A workshop on one nanobody and a DUF1573 domain

An aspartate flanked by two valines sits on a strand of this target, with glutamate-rich helix on one side and a proline-arginine loop on the other. What should a binder place against such a surface? The target is a DUF1573 domain-containing protein from unclassified Fluviicola, and the binder is a nanobody. Every structure here, and every shift in binding, is a computed prediction and not a measurement.

Target sequence: MRENAARIKEEETREREASKNVTTLKFDKEVHDFGEIATGSENKCVFRVTNTGKFPLTIVDVGASCGCTTPKKPEKPIPPGKSDVIEVGFKPNGPGPSEKTVTIQANTEPRVSTVKVKAMVK
Starting nanobody: QVQLQESGGGLVQPGGSLRLSCAASGRTFGTRLMGWFRQAPGKGREFVASISVRTGITDYTDSVKGRFTISRDNAKNTMYLQMNNLKPEDTATYYCARLSRVGPDEVGREYTHWGQGTQVTVSS

Here is the predicted structure of the unmutated complex.
């Protein structure tokens, strides 16, 4: 109870601070197509994110919709004009066309961006 | 655990209005952000609007600012998107989304839960 309240307050403070120094970003691509891959295979790609604004770019969270997709964000702010990568692992569970959206939350406006991975799984 | 059900889509003429609803059921604790996304055929899923559960801070993509309003009724676990002055380019499947760190203590990891979608078509 008290621990949860402290966590909630910390999160609210972080969210408010993220809205103060707003920057812009650009991805090198919005979709990564793995092509034909096998069920159960382990696949990885990167999305290169560039800070196109004037404040440091903080990737606050990256979100996946299933356990089959494992995004990994940069932990340090990205200086203006610089780039870093968001790694996305993908391990498909079954055959057929597959498409998974990854959400990216940052100190940008809007704060949520998306990228996508897709494959034809055999 | 969590189910999201959208409603309120339909066919409307340019300049018209629609109100989308997203009812959340099941375990909703740990939700940090609720939002609306849209996807037109052949395109990726695009952010439309979001609202922070704890702070109420809203955010909108530029193309909908001043026309769309996101809101939330905490007592009903329901989020709304009021869409005014609709344009043909607003045509898409609209998805409710919940961003949450529900699950094992995974620092820096968030899960996105999607609804099934509701169709909005703006056509004369």
């Amino acid at each position: 109870m008290r621990e949860n309240a402290a966590r909630i307050k910390e999160e609210e403070t972080r969210e408010r601070e993220a809205s103060k120094n707003v920057t812009t970003l650009k991805f090198d691509k919005e979709v990564h197509d793995f092509g034909e891959i096998a069920t159960g295979s382990e696949n990885k790609c990167v999305f290169r994110v560039t800070n196109t604004g004037k404040f440091p770019l903080t990737i606050v969270d990256v979100g996946a919709s299933c356990g089959c997709t494992t995004p990994k964000k940069p932990e340090k702010p990205i200086p203006p004009g610089k780039s870093d990568v968001i790694e996305v692992g993908f391990k498909p569970n079954g055959p057929g066309p597959s498409e998974k959206t990854v959400t990216i939350q940052a100190n940008t406006e809007p704060r949520v961006s998306t990228v996508k991975v897709k494959a034809m799984v055999k | 655990q969590v189910q999201l059900q959208e409603s309120g889509g339909g066919l409307v003429q340019p300049g018209g209005s629609l109100r989308l609803s997203c009812a959340a059921s099941g375990r909703t604790f740990g939700t940090r952000l609720m939002g609306w996304f849209r996807q037109a055929p052949g395109k990726g899923r695009e952010f439309v609007a979001s609202i922070s559960v704890r702070t109420g801070i809203t955010d909108y993509t530029d193309s909908v600012k001043g026309r769309f309003t996101i809101s939330r009724d905490n007592a009903k676990n329901t989020m709304y998107l009021q869409m005014n002055n609709l344009k043909p380019e607003d045509t898409a499947t609209y998805y409710c989304a919940r961003l949450s760190r529900v699950g094992p203590d995974e620092v820096g990891r968030e899960y996105t839960h999607w609804g099934q979608g509701t169709q909005v078509t703006v056509s004369s």

Numbers count along each chain as shown, not by an antibody scheme. In the starting model, the aspartate, target Asp61, forms a salt bridge with binder Arg101 but also lies near binder Glu110, a like charge. Binder Phe47 packs on target Pro110 and Val112, and binder Lys65 pairs with target Glu109. Each variant below is built on the parent sequence, the best design so far.

1. Problem: A variant carries Arg54Tyr/Asp59Glu/Gly108Asn. In CDR2, Arg54 packs on target Ile8 and Glu12, while Asp59 packs on Pro110 and hydrogen-bonds to the backbone of Arg111, close to the like charge of Glu109. Gly108, in CDR3, only grazes Asp61 and Lys73. Does the trio help? Solution: The modelled interface deteriorates sharply, and no reliable placement of the binder emerges. Perhaps the longer Glu59 fits poorly where Asp59 sat. The parent sequence stays.

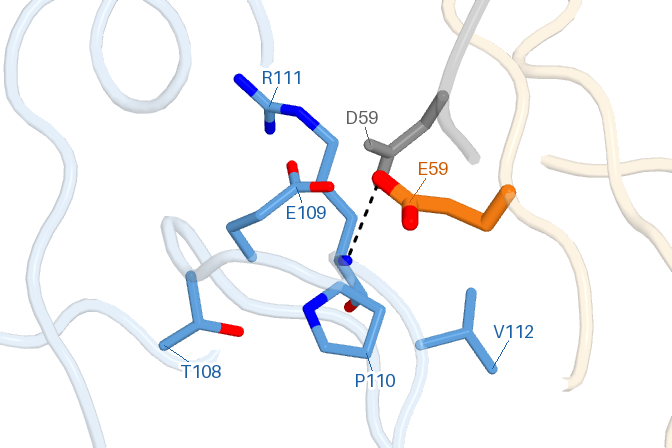
Close-up of Asp59Glu with target Thr108, Glu109, Pro110, Arg111 and Val112; the old side chain is gray, the new one orange and the target blue. In every panel, a dashed line is a polar contact in that particular model; the text goes by what most predictions agree on, which may be fewer bonds.

2. Problem: Now Ser52Gly/Ile57Asp/Glu110Asp. Ser52 hydrogen-bonds to target Glu15 and Ile57 packs on Arg16, both from CDR2. In CDR3, Glu110 packs on Asp61 despite the like charge, and its backbone pairs with Val62 and Ala64. What follows? Solution: A steep deterioration of the modelled interface, with no dependable contacts left to read. Asp110 is still an acid facing Asp61, so it probably brings no relief from repulsion, though that alone does not explain so large a drop. The parent sequence is unchanged.

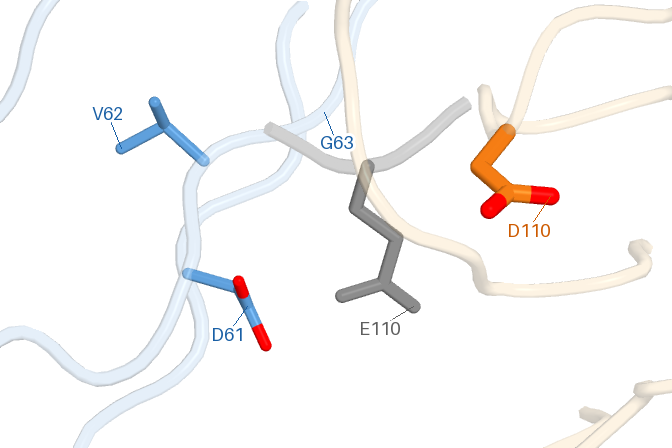
Close-up of Glu110Asp, laid onto the parent's pose, with target Asp61, Val62 and Gly63.

3. Problem: Leu99Met/Arg101Gln changes two CDR3 residues. Leu99 lightly touches target Thr103; Arg101 forms the salt bridge with Asp61, with the like charge of target Arg14 nearby. Can a neutral side chain stand in for the arginine? Solution: The model says no for this pair: its interface deteriorates severely and the binding pose becomes uncertain. Gln101 has no charge to offer Asp61, which is a likely part of the loss. The parent sequence remains.

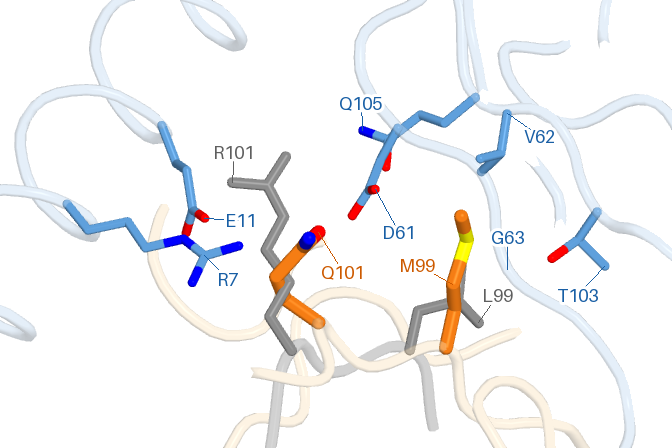
Close-up of Arg101Gln and Leu99Met with target Arg7, Glu11, Asp61, Val62, Gly63, Thr103 and Gln105.

4. Problem: Arg54Gly/Thr55Gly strips two neighbouring CDR2 side chains. Arg54 packs on target Ile8 and Glu12, and Thr55 on Glu12. Are they needed? Solution: Without them the modelled interface deteriorates greatly, and the binder no longer settles convincingly. Glycine has no side chain to cover the helix, the probable reason, but the two losses cannot be separated. The parent sequence holds.

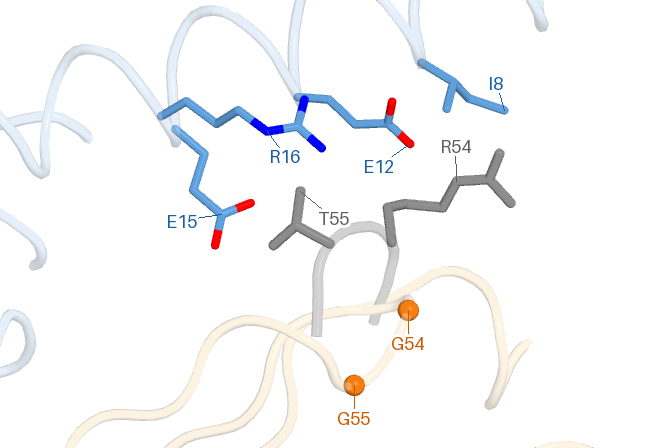
Close-up of Arg54Gly and Thr55Gly, laid onto the parent's pose, with target Ile8, Glu12, Glu15 and Arg16.

5. Problem: Consider Arg54Asn/Arg101Ile/Thr112Gln. Arg54 packs on target Ile8 and Glu12, and Arg101 bridges to Asp61. Thr112, in CDR3, packs on and hydrogen-bonds to Thr103, and its backbone pairs with Ala64. How does the variant fare? Solution: Far worse than the parent sequence, which is kept; the modelled interface deteriorates until no pose can be trusted. Ile101, like glutamine before it, cannot supply the positive charge, so the lost salt bridge is again a plausible contributor.

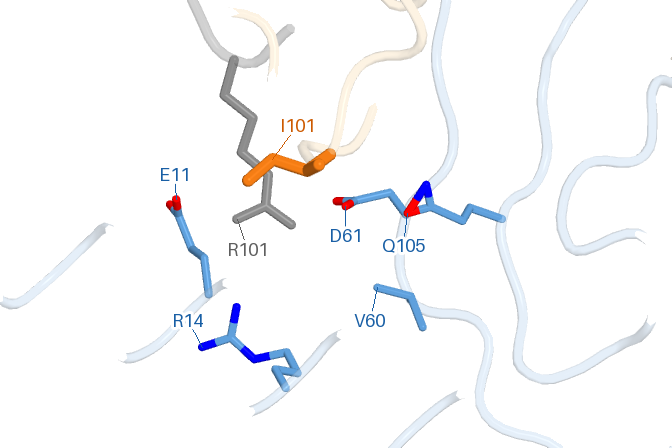
Close-up of Arg101Ile, laid onto the parent's pose, with target Glu11, Arg14, Val60, Asp61 and Gln105.

6. Problem: Asp59Asn/Tyr111Leu removes a charge and an aromatic ring. Asp59 packs on target Pro110 and hydrogen-bonds to the backbone of Arg111, near Glu109; Tyr111, in CDR3, only brushes Ala64. Does easing the like charge at Glu109 pay? Solution: Not in this pairing, as the modelled interface deteriorates markedly and its geometry is lost. Asn59 is similar in size to aspartate but neutral, so a negative charge near Arg111 may matter. The parent sequence continues.

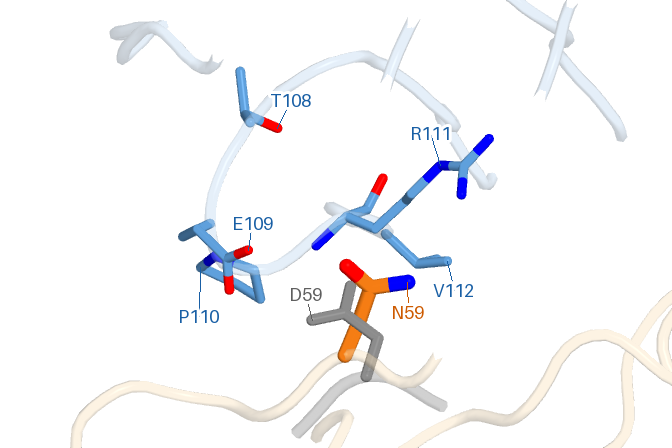
Close-up of Asp59Asn with target Thr108, Glu109, Pro110, Arg111 and Val112.

7. Problem: Arg32Glu/Thr55Tyr reverses a charge in CDR1 and enlarges a CDR2 side chain. Arg32 has no lasting contact with the target, while Thr55 packs on Glu12. What happens? Solution: Another large deterioration of the modelled interface, again without a believable pose. Glu32 adds an acid facing a target surface already rich in glutamates, so repulsion is a reasonable suspicion. The parent sequence stands.

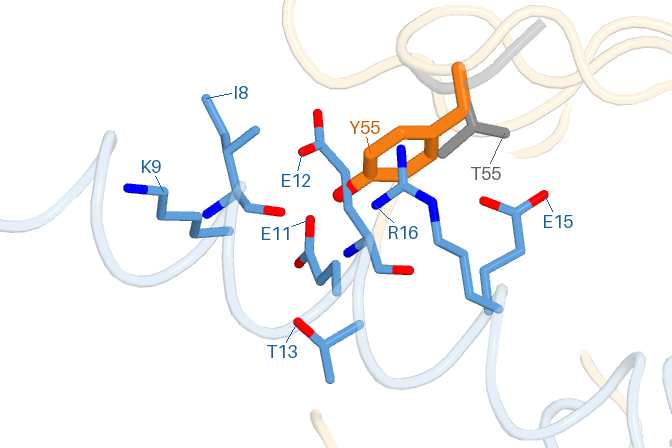
Close-up of Thr55Tyr, laid onto the parent's pose, with target Ile8, Lys9, Glu11, Glu12, Thr13, Glu15 and Arg16.

8. Problem: Arg54His/Tyr111Gln pairs a CDR2 mutation with one in CDR3. Arg54 packs on target Ile8 and Glu12; Tyr111 merely skims Ala64. Is the swap useful? Solution: The modelled interface improves, and both mutations enter the parent sequence. His54 keeps the packing on Ile8 and Glu12, and Gln111 still only skims Ala64. Binder Thr112 and Trp114 even lose packing on Thr103, so the contacts do not explain the gain.

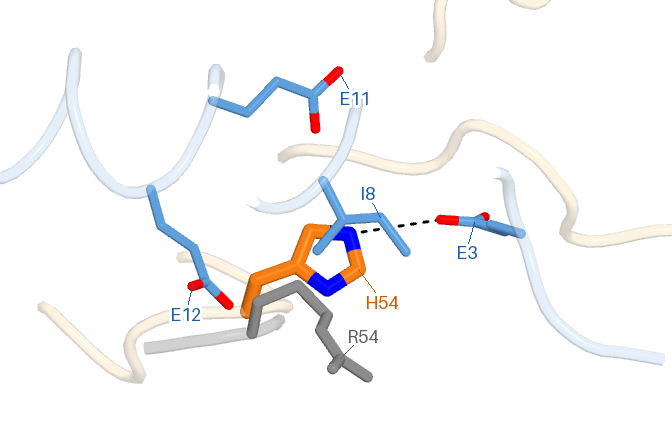
Close-up of Arg54His with target Glu3, Ile8, Glu11 and Glu12.

9. Problem: Phe29Lys/Thr112Phe moves an aromatic ring out of CDR1 and puts one into CDR3. Phe29 packs on target Met1 and Glu3. Thr112 hydrogen-bonds to Thr103, and its backbone pairs with Ala64. Does this exchange work? Solution: The modelled interface deteriorates heavily, and no firm pose survives. Phe112 is bulkier than threonine and has no polar group for Thr103, a likely handicap. The parent sequence is retained.

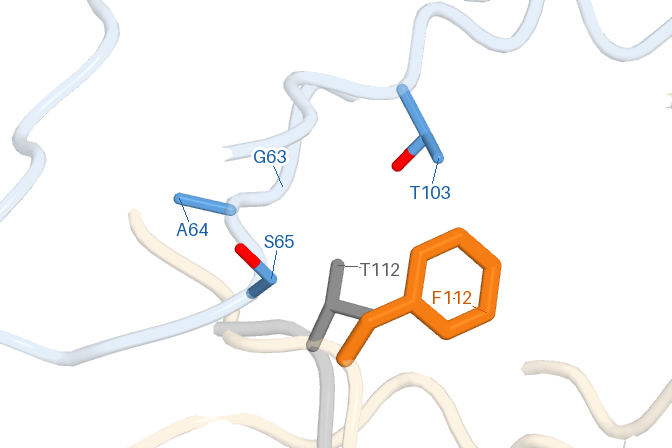
Close-up of Thr112Phe with target Gly63, Ala64, Ser65 and Thr103.

10. Problem: Leu99Met/Glu110Leu alters two CDR3 residues beside target Asp61. Leu99 lightly touches Thr103; Glu110 packs on Asp61 in spite of the like charge, and its backbone pairs with Ala64. What does the pair do? Solution: It improves the modelled interface and joins the parent sequence. The pose shifts: Met99 now packs on Asp61, Val62, Gly63 and Thr103, and Leu110 on Asp61 and Val62, though the backbone pairing with Ala64 goes. Removing the acid probably eases repulsion at Asp61. Elsewhere, binder Ser52 trades Glu15 for Gln105.

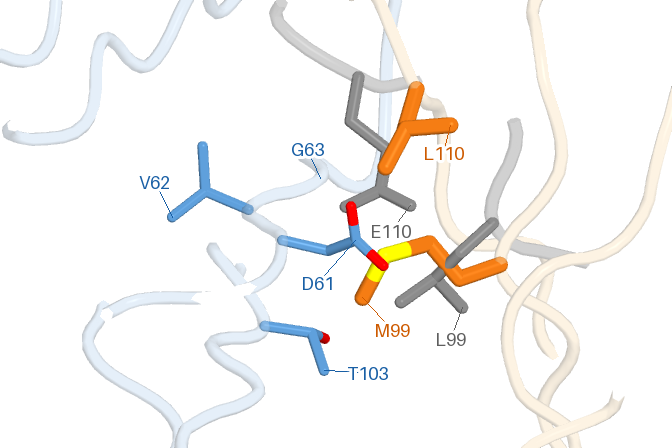
Close-up of Glu110Leu and Leu99Met with target Asp61, Val62, Gly63 and Thr103.

11. Problem: Ser52Ile/Thr58Ile/Gly103Ser comes next. Ser52 hydrogen-bonds to target Gln105, while Thr58 in CDR2 and Gly103 in CDR3 have no steady contact. Is a hydrogen bond worth giving up for a greasy side chain? Solution: Here the modelled interface improves, and all three mutations carry forward. Ile52 packs on Gln105 and Arg111, and binder Asp59 gains a salt bridge with Arg111. The larger nonpolar Ile52 may help by covering more surface; Ile58 and Ser103 still touch nothing steadily.

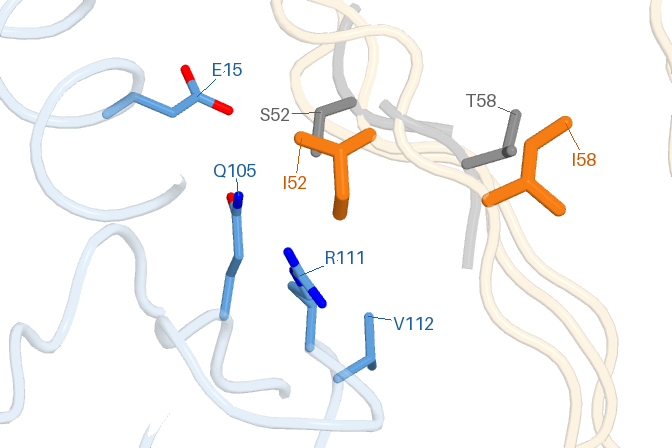
Close-up of Ser52Ile and Thr58Ile with target Glu15, Gln105, Arg111 and Val112.

12. Problem: Ile52Val/Leu110Gly trims two nonpolar side chains. Ile52 packs on target Gln105 and Arg111, Leu110 on Asp61 and Val62. How much bulk is needed? Solution: More than this, it seems, for the modelled interface deteriorates badly. Val52 makes only faint contacts, and Gly110 keeps just a backbone pairing with Val62. Binder Thr55 and Val107 also lose packing, on Glu15 and Ile8. Reduced nonpolar cover is the likely cause. The parent sequence is untouched.

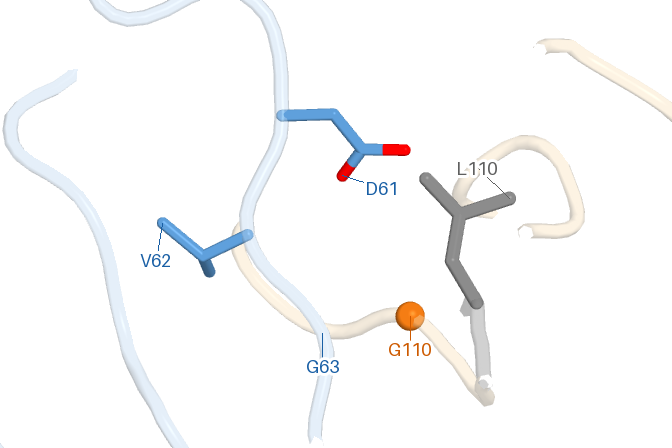
Close-up of Leu110Gly with target Asp61, Val62 and Gly63.

13. Problem: Val107Pro/Gln111Tyr changes CDR3 twice, the second mutation restoring the starting residue. Val107 packs on target Asn4, Arg7 and Ile8. Gln111 now packs on Ser65 and Cys66 and hydrogen-bonds to the backbone of Ser65. Does the parent sequence gain? Solution: It does not, and it stays as it is; the modelled interface deteriorates drastically, with no settled pose. Tyr111 is bulkier than glutamine and may crowd Ser65 and Cys66.

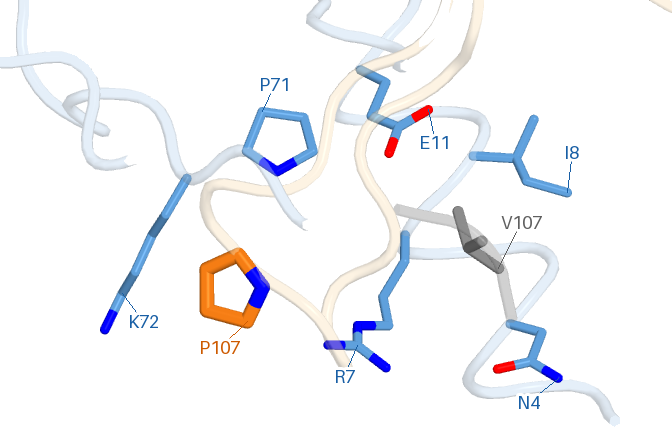
Close-up of Val107Pro, laid onto the parent's pose, with target Asn4, Arg7, Ile8, Glu11, Pro71 and Lys72.

14. Problem: Ile52Leu/Asp59Leu/Asp105Glu is tried. Ile52 packs on target Gln105 and Arg111. Asp59 packs on Pro110 and bridges to Arg111, near Glu109. Asp105, in CDR3, hardly meets Asn4. Can leucine serve at both CDR2 sites? Solution: Together these mutations make the modelled interface deteriorate strongly, and the pose shifts. Leu52 packs on Glu15 instead, Leu59 keeps only packing on Arg111, and Glu105 has no steady contact. An uncharged Leu59 cannot form the salt bridge, a probable cost. The parent sequence persists.

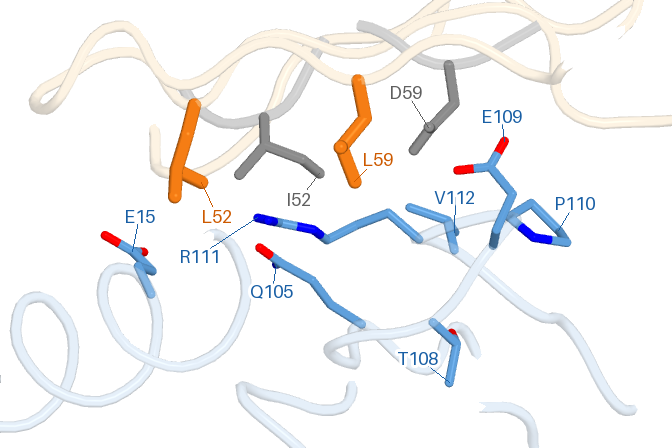
Close-up of Asp59Leu and Ile52Leu with target Glu15, Gln105, Thr108, Glu109, Pro110, Arg111 and Val112.

15. Problem: Arg32Trp/Ser50Lys revisits CDR1 and touches CDR2. In the current pose Arg32 forms salt bridges with target Glu15 and Asp61, whereas Ser50 scarcely reaches Val112. Can an aromatic ring replace the charge? Solution: The modelled interface deteriorates profoundly, leaving no pose worth interpreting. Trp32 cannot pair with the two acids, which likely hurts, though Lys50 may contribute. The parent sequence is kept.

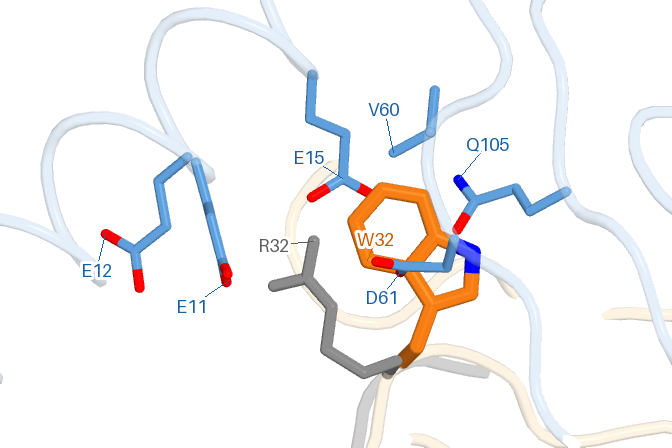
Close-up of Arg32Trp, laid onto the parent's pose, with target Glu11, Glu12, Glu15, Val60, Asp61 and Gln105.

16. Problem: Ile52Leu/Thr55Gly/Asp59Gln changes three CDR2 residues. Ile52 packs on target Gln105 and Arg111, Thr55 on Glu15, and Asp59 on Pro110 while bridging to Arg111. Does the loop tolerate it? Solution: By prediction, no: the interface deteriorates by a wide margin and the pose is no longer secure. Neutral Gln59 cannot replace the salt bridge, one likely factor among three mutations. The parent sequence endures.

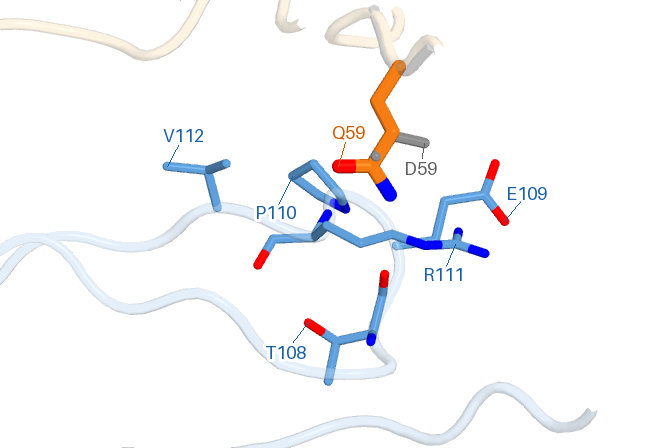
Close-up of Asp59Gln, laid onto the parent's pose, with target Thr108, Glu109, Pro110, Arg111 and Val112.

17. Problem: Thr55Gly/Gly108Ser makes two small changes. Thr55 packs on target Glu15; Gly108 hardly contacts Glu11. Do such modest mutations matter? Solution: Considerably, since the modelled interface deteriorates by a large amount and confidence in the pose disappears. Gly55 has no side chain to pack on Glu15, but the contacts only partly account for the size of the drop. The parent sequence is preserved.

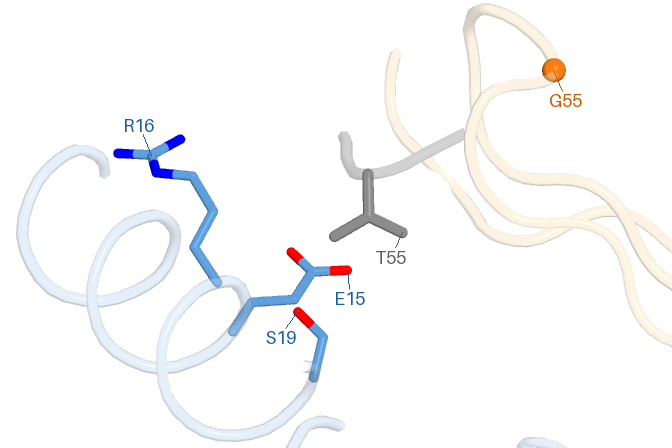
Close-up of Thr55Gly, laid onto the parent's pose, with target Glu15, Arg16 and Ser19.

18. Problem: Ile52Gly/Leu110Phe removes one nonpolar side chain and enlarges another. Ile52 packs on target Gln105 and Arg111, Leu110 on Asp61 and Val62. Can the ring compensate? Solution: Evidently not in the model, whose interface deteriorates substantially. Phe110 packs on Glu11 and Asp61 and regains the backbone pairing with Ala64, yet Gly52 barely meets Glu15, and binder Asp59 loses its packing on Pro110. The missing side chain at 52 is a likely weakness. The parent sequence is unaltered.

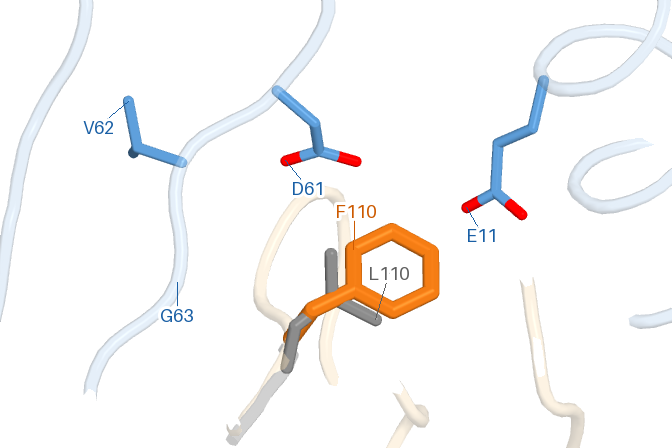
Close-up of Leu110Phe with target Glu11, Asp61, Val62 and Gly63.

The best design overall is therefore the parent sequence from variant 11, carrying Ser52Ile/Arg54His/Thr58Ile/Leu99Met/Gly103Ser/Glu110Leu/Tyr111Gln. Its modelled interface is far better than the starting one.

Final nanobody: QVQLQESGGGLVQPGGSLRLSCAASGRTFGTRLMGWFRQAPGKGREFVASIIVHTGIIDYTDSVKGRFTISRDNAKNTMYLQMNNLKPEDTATYYCARMSRVSPDEVGRLQTHWGQGTQVTVSS

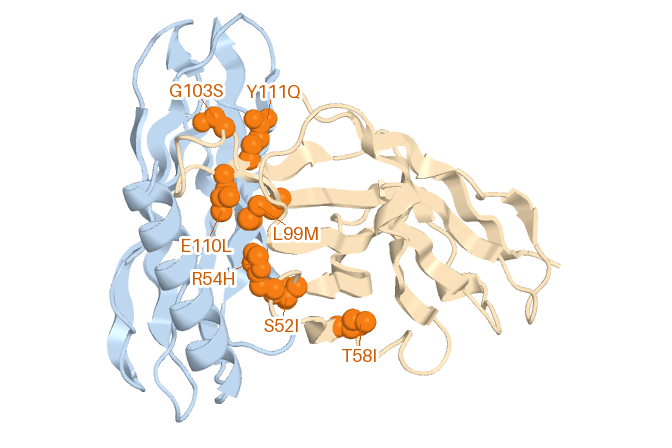
The whole final complex, target pale blue and binder pale orange, with side chains that differ from the start as orange spheres.

What this target wants from a binder

The predictions favor matching charge to charge. Arginines at binder 32 and 101 answer target acids: Arg32 meets Glu15 and Asp61, and Arg101 now meets Glu11. Every replacement tried at either site accompanies a large loss. Asp59 suits Arg111, and neither longer, neutral nor nonpolar substitutes fare well there.

Around Asp61 and Val62, the predictions favor nonpolar side chains of moderate size, Met99 and Leu110, over an acid, a glycine or a phenylalanine at 110. Met99 also appears in a failed variant, so it is not sufficient by itself. Ile52 is the best residue seen against Gln105 and Arg111; glycine, valine and leucine all appear in losing variants.

Small Thr55 and Thr112 are best left alone, as is Val107, while Gln111 suits Ser65 and Cys66 in the final pose. What to avoid, then, is extra acid near the glutamates, lost charge at the salt bridges, and glycine where a side chain packs. Since every variant combines mutations, these are leanings about single positions, not proofs.